Engineer: The target is a YppF-like protein from Bacilli, possibly a single domain of it: MHIHDLVDTFISERHYSPDTINNLLDYYQQKYITGKIEPNDYRNIFAYLHKQGATSAYETQQYYQKSY

The starting design is an 86-residue minibinder: SALEEVPMIAHFVGRLARLVRRLGRDPSVSRREYRRGLRKARRALRDALEEAREIARTASDPETREAARRLIEKIEEILAEVEAAL

How does it sit?

Analyst: All structures and binding effects here are computed predictions, not measurements. Binder helix 1 supplies most contacts: Met8, His11 and Phe12 gather around the target's Phe46 and His50, Arg15 pairs with its Asp26, and Leu16 and Leu19 meet its Gln29 and Ile33. Helix 2 touches target Tyr32 and Ile33, and helix 3 reaches target Tyr63.

Engineer: Binder His11 touches target Phe46 and hydrogen-bonds to His50, while Phe12 rests on target Tyr42 and Phe46. After H11R and F12R, is binding more or less avid?

Analyst: Far less avid, by prediction. No reliable pose emerges. Two positive charges probably suit this aromatic patch poorly, though the swaps' effects cannot be separated.

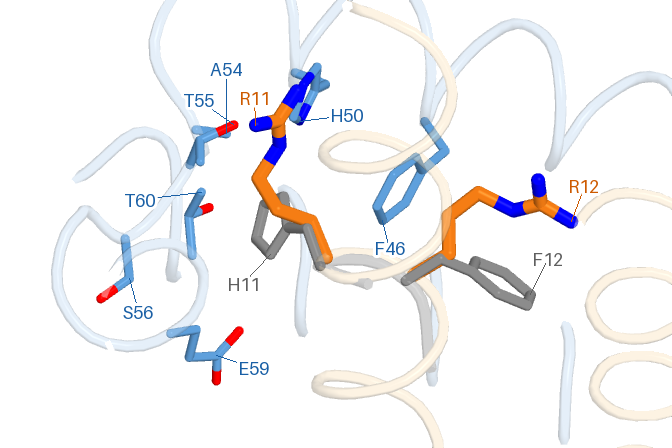
H11R and F12R laid onto the earlier pose near target Phe46 and His50, with old side chains gray, new ones orange and target residues blue. These views use one predicted model apiece and draw its polar contacts as dashes; the text follows the consensus of the predictions, so the two can differ.

Engineer: Binder Lys40 lies against target Ile33. What does K40I do to complex formation?

Analyst: It is predicted to be strongly favoured, making this the current lead. The pose shifts, Ile40 covers target Tyr32 and Ile33, and binder Leu16 eases off Ile33. A branched hydrocarbon likely suits that greasy surface better than lysine.

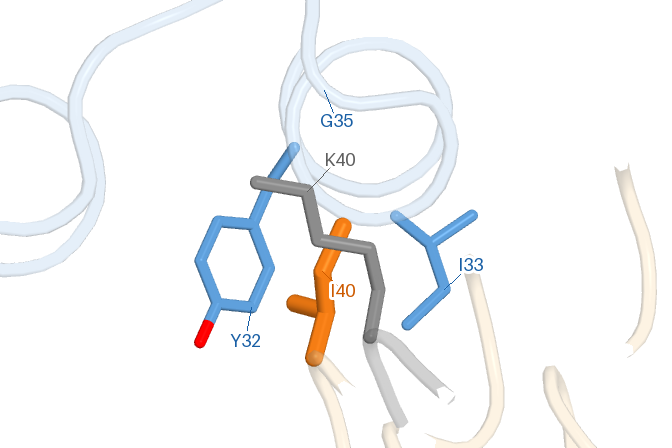
K40I beside target Tyr32 and Ile33.

Engineer: Binder Arg15 hydrogen-bonds to target Asn22, touches Leu25 and forms a salt bridge with Asp26. Is R15L tolerated?

Analyst: No, predicted affinity falls sharply, and the binder's placement is uncertain. Leucine can make neither polar interaction, which probably explains the loss.

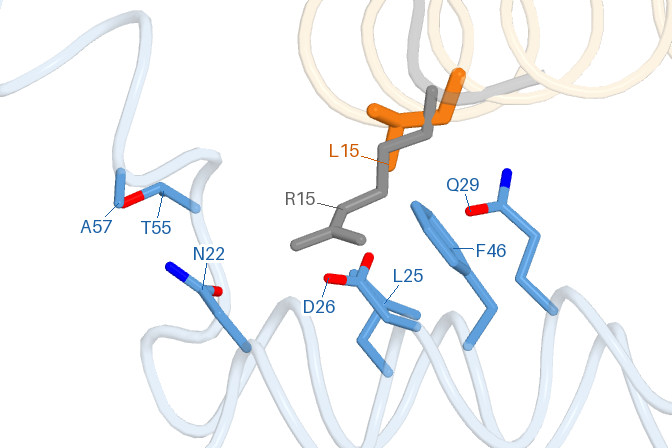
R15L near target Asn22, Leu25 and Asp26.

Engineer: Binder Val20 grazes target Ile33. With V20L, is binding increased, decreased or unchanged?

Analyst: About unchanged in the prediction, so valine stays. Leu20 reaches Ile33 properly, and binder His11 gains a hydrogen bond to the target's Ser56 backbone, without evident benefit.

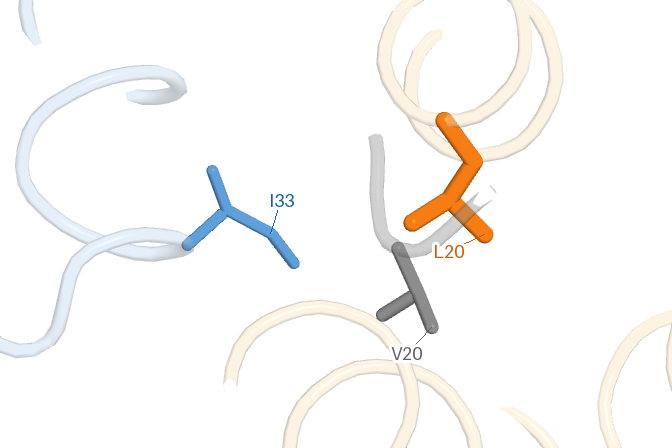
V20L beside target Ile33.

Engineer: Does F12N, at the binder ring touching target Tyr42 and Phe46, make binding more or less avid?

Analyst: Much less avid, as modelled. Asn12 hydrogen-bonds to Tyr42 and still touches Phe46, and contacts appear elsewhere, but these seemingly cannot replace a ring buried among aromatics.

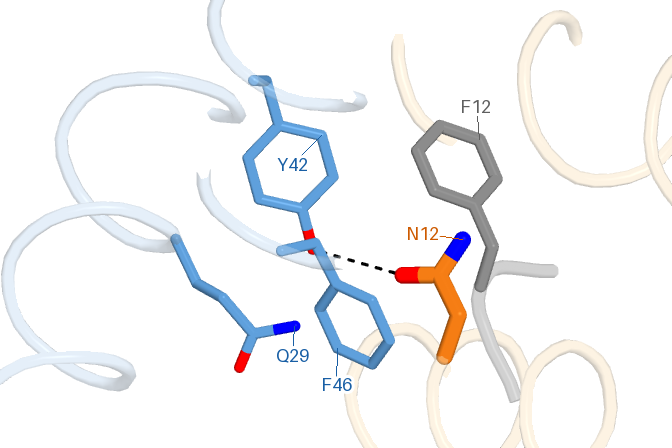
F12N beside target Tyr42 and Phe46.

Engineer: Predict complex formation with H11R and F12N together, replacing the binder rings that meet target Tyr42, Phe46, His50 and the backbone of Ala54 and Thr55.

Analyst: It is expected to be heavily disfavoured, with no trustworthy pose. Since F12N is damaging alone, this says little about H11R.

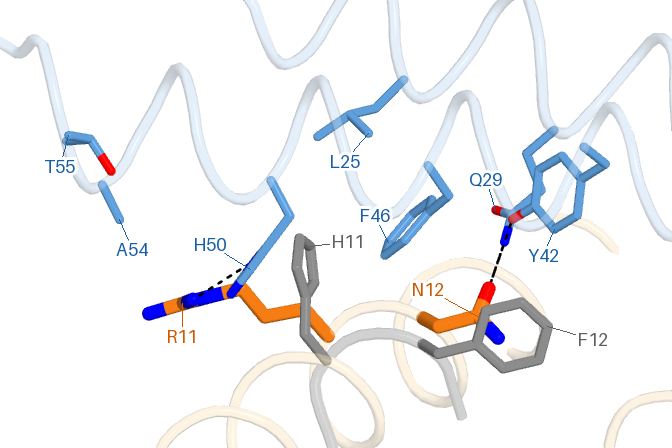
H11R and F12N near target Tyr42, Phe46 and His50.

Engineer: Binder Ala41, on helix 2, only brushes target Ile33. Is A41I tolerated?

Analyst: Yes, with similar predicted affinity, though it is not kept. Ile41 settles against Ile33 while binder Leu23 loses that contact, perhaps an even trade.

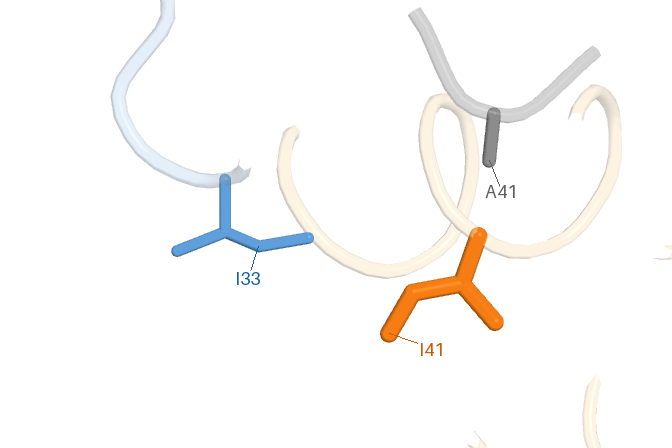
A41I beside target Ile33.

Engineer: Binder Pro7 scarcely reaches target His50. How would you classify P7Y?

Analyst: Predicted binding is decreased. Tyr7 meets target Tyr64 and the pose shifts, so accommodating the ring may compromise the wider fit.

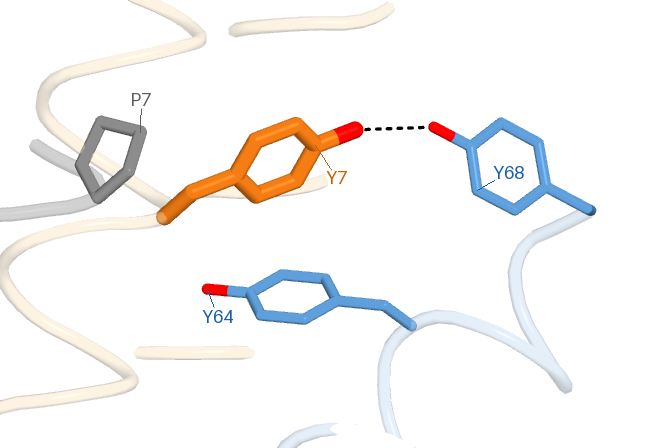
P7Y near target Tyr64 and Tyr68.

Engineer: On binder helix 2, Gly37 skims target Ile33 and Ala48 has no lasting contact. After G37Y and A48R, is binding more or less avid?

Analyst: More avid, the prediction suggests, and both join K40I in the current lead. In a shifted pose, Tyr37 covers target Ile33 and Thr34. Arg48 touches target Arg43 despite their like charges, and binder Glu5 gains a salt bridge to that same target arginine. Burying the tyrosine may help, but neither swap is isolated.

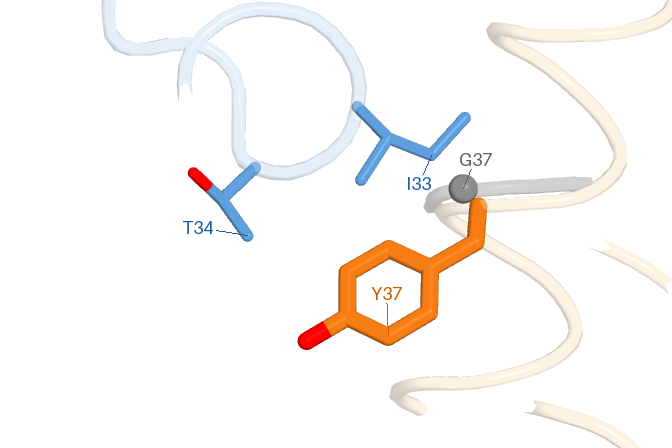
G37Y beside target Ile33 and Thr34.

Engineer: Binder Leu16 now lightly touches target Gln29 and Ile33, and Ala44 rests on target Tyr32. What do L16M and A44L do to complex formation?

Analyst: It is predicted to be strongly disfavoured, without a dependable pose. Leu44 may crowd the tyrosine, although the methionine could also be responsible.

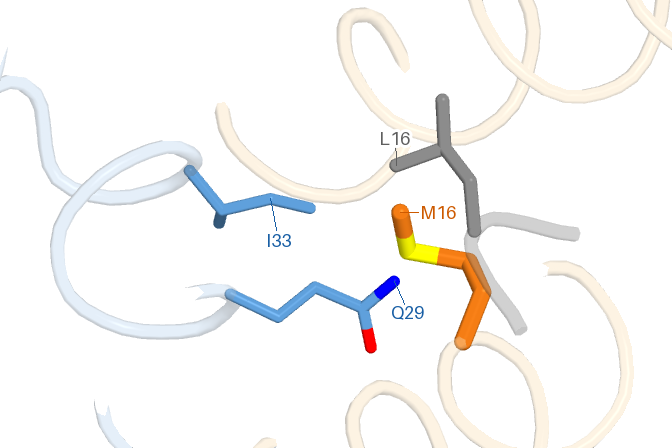
L16M near target Gln29 and Ile33.

Engineer: Is F12W tolerated where binder Phe12 meets target Tyr42 and Phe46?

Analyst: No, much of the predicted affinity is lost. Trp12 keeps both partners and adds target Tyr32, but binder Glu5, Arg15 and Leu23 each lose an interaction. Taken with F12N, this suggests the site needs a nonpolar ring of limited size.

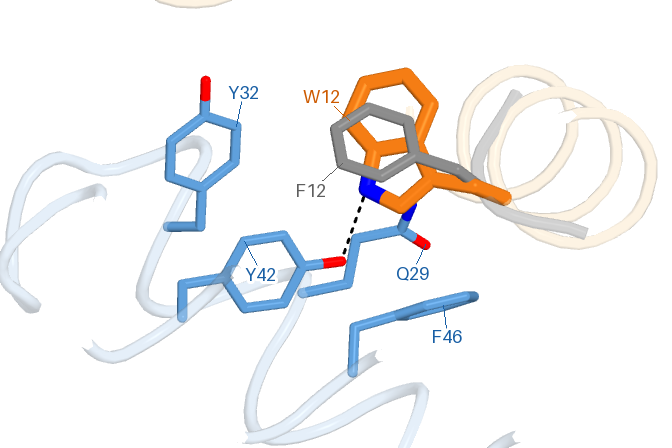
F12W near target Tyr32, Tyr42 and Phe46, with the old binder laid onto the new pose.

Engineer: Classify L16N, given binder Leu16's glancing contact with target Gln29 and Ile33.

Analyst: Computed binding is greatly decreased, and no clear pose remains. Such faint contacts don't explain that; leucine may support the binder's own helical packing.

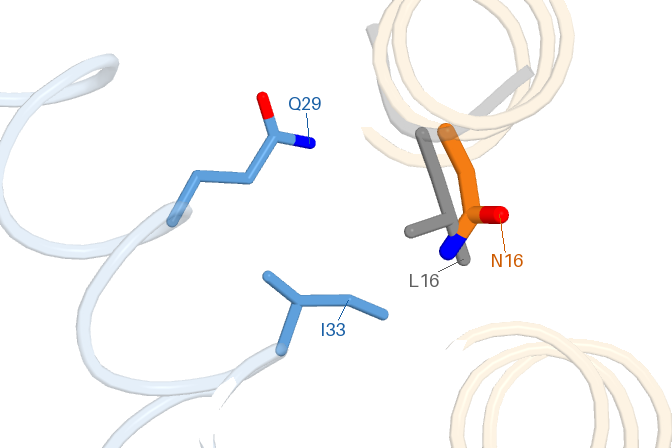
L16N laid onto the earlier pose near target Gln29 and Ile33.

Engineer: Binder Ala44 sits against target Tyr32. After A44G, is binding more or less avid?

Analyst: More avid, as computed, so the current lead takes on A44G. The Gly44 backbone hydrogen-bonds to Tyr32, which binder Leu16 now also touches, while Arg48 stops pressing on target Arg43. Removing the methyl probably gives the tyrosine room.

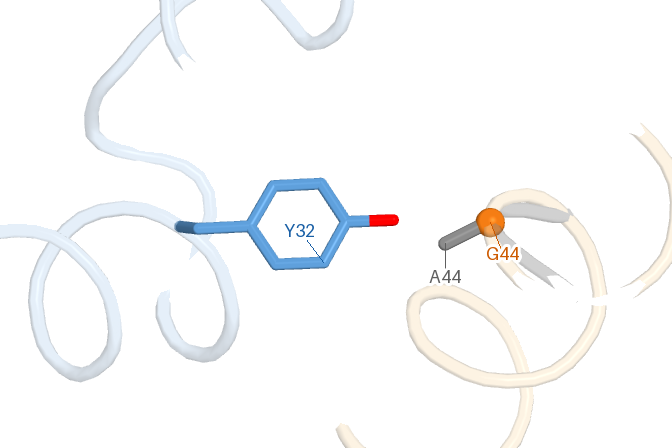
A44G beside target Tyr32, with the old binder laid onto the new pose.

Engineer: Binder Arg15 and Glu51 form salt bridges with target Asp26 and Arg43, respectively. Predict complex formation with R15L and E51K.

Analyst: It is expected to be strongly disfavoured, with no convincing pose. Lys51 could repel target Arg43, but R15L alone is already very costly in an earlier design.

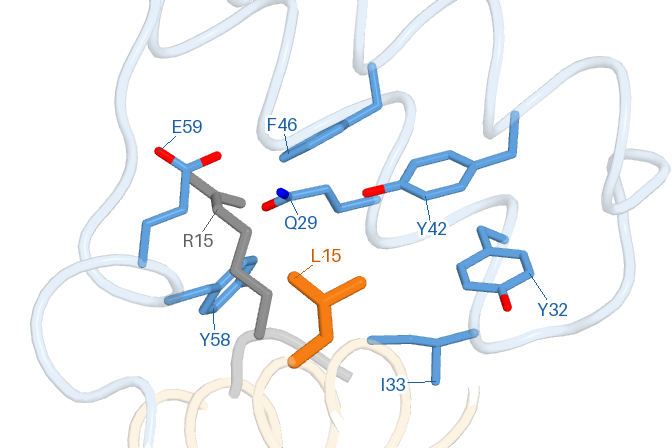
R15L with target Gln29, Phe46 and Glu59.

Engineer: Binder Met8 lies across target Phe46, Ala47 and His50. Is M8E tolerated?

Analyst: Yes, modelled affinity holds about level, and methionine stays. Glu8 keeps those contacts and pairs with target Arg43 as binder Glu5 lets go, so one salt bridge apparently replaces another.

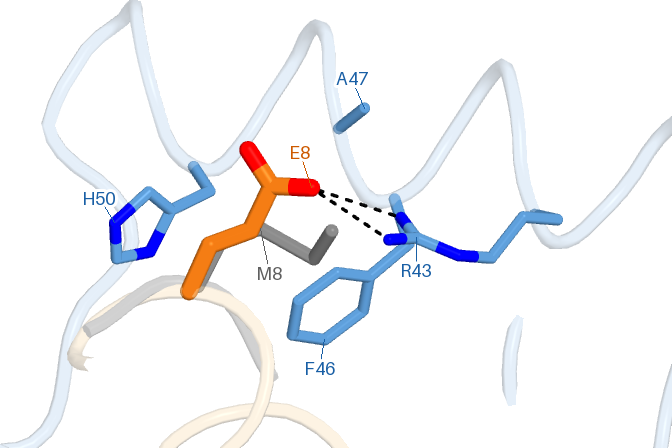
M8E among target Arg43, Phe46, Ala47 and His50.

Engineer: Binder Pro7 now touches target Thr60 and Tyr64, and Ala67 on helix 3 also meets that tyrosine. Classify P7G with A67K.

Analyst: Predicted binding is essentially unchanged, and neither is kept. Gly7 only grazes target His50 and Lys67 finds no stable partner, suggesting the old contacts contribute little.

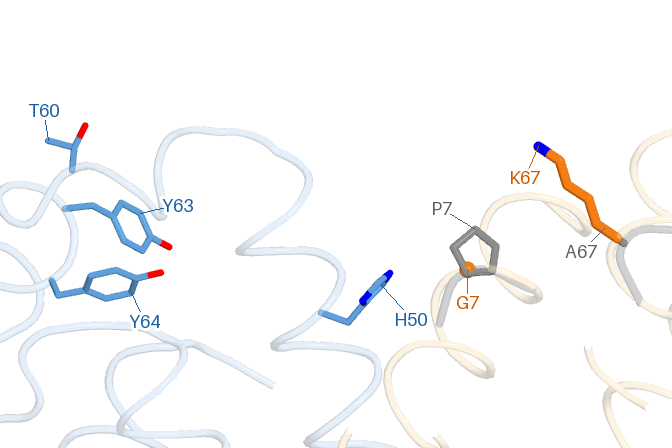
P7G and A67K near target His50, Thr60 and Tyr64.

Engineer: Binder Leu3 touches target Tyr64 and hydrogen-bonds to it through the backbone. After L3Y, is binding more or less avid?

Analyst: Apparently neither, by prediction, so the current lead stands. Tyr3 makes no persistent contact, so this helix tip seems dispensable as an anchor.

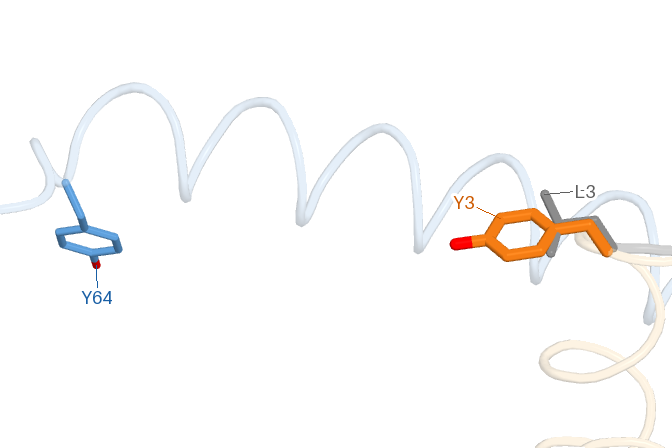
L3Y near target Tyr64.

Engineer: Binder Ala10 rests on target Tyr63. What does A10L do to complex formation?

Analyst: It is predicted to be largely unaffected, and alanine stays. Leu10 has no consistent target contact, again suggesting a forgiving edge.

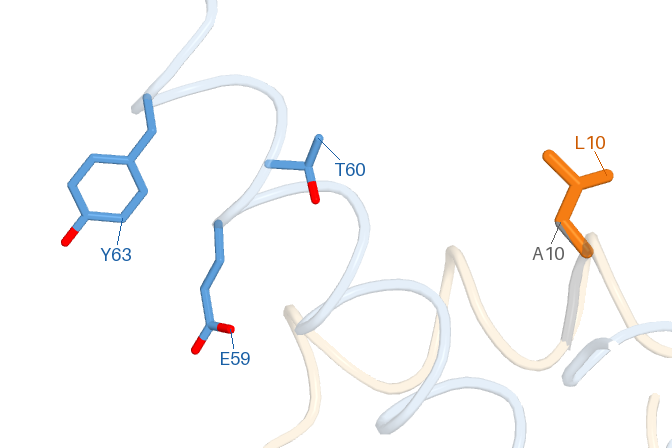
A10L near target Glu59, Thr60 and Tyr63.

Engineer: Which design ranks highest overall?

Analyst: The one carrying G37Y, K40I, A44G and A48R, which ranks far above the start and has a confidently predicted interface: SALEEVPMIAHFVGRLARLVRRLGRDPSVSRREYRRYLRIARRGLRDRLEEAREIARTASDPETREAARRLIEKIEEILAEVEAAL

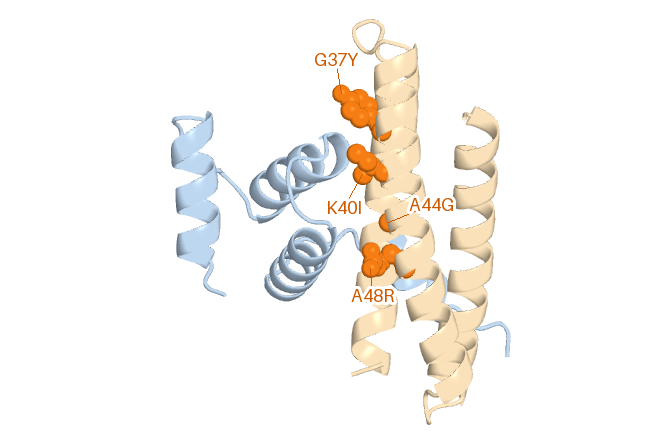
The final complex, with the target pale blue, the binder pale orange and side chains that differ from the start as orange spheres.

Engineer: What does this target want from a binder?

Analyst: On helix 1, the predictions favour phenylalanine at 12 against target Tyr42 and Phe46, arginine at 15 for target Asn22 and Asp26, and leucine at 16. Binder His11 bonds to target His50 and binder Glu51 pairs with target Arg43, though neither is varied alone.

On helix 2, they favour a close fit around target Tyr32 and Ile33: hydrophobic isoleucine at 40, tiny glycine at 44, and Tyr37 with Arg48, supported only as a pair.

They argue against polar or oversized residues at binder position 12, losing the arginine at 15, asparagine at 16 and tyrosine at 7. Bulk at 44 is suspect, while larger side chains at 3, 10, 20 or 41 bring no predicted gain.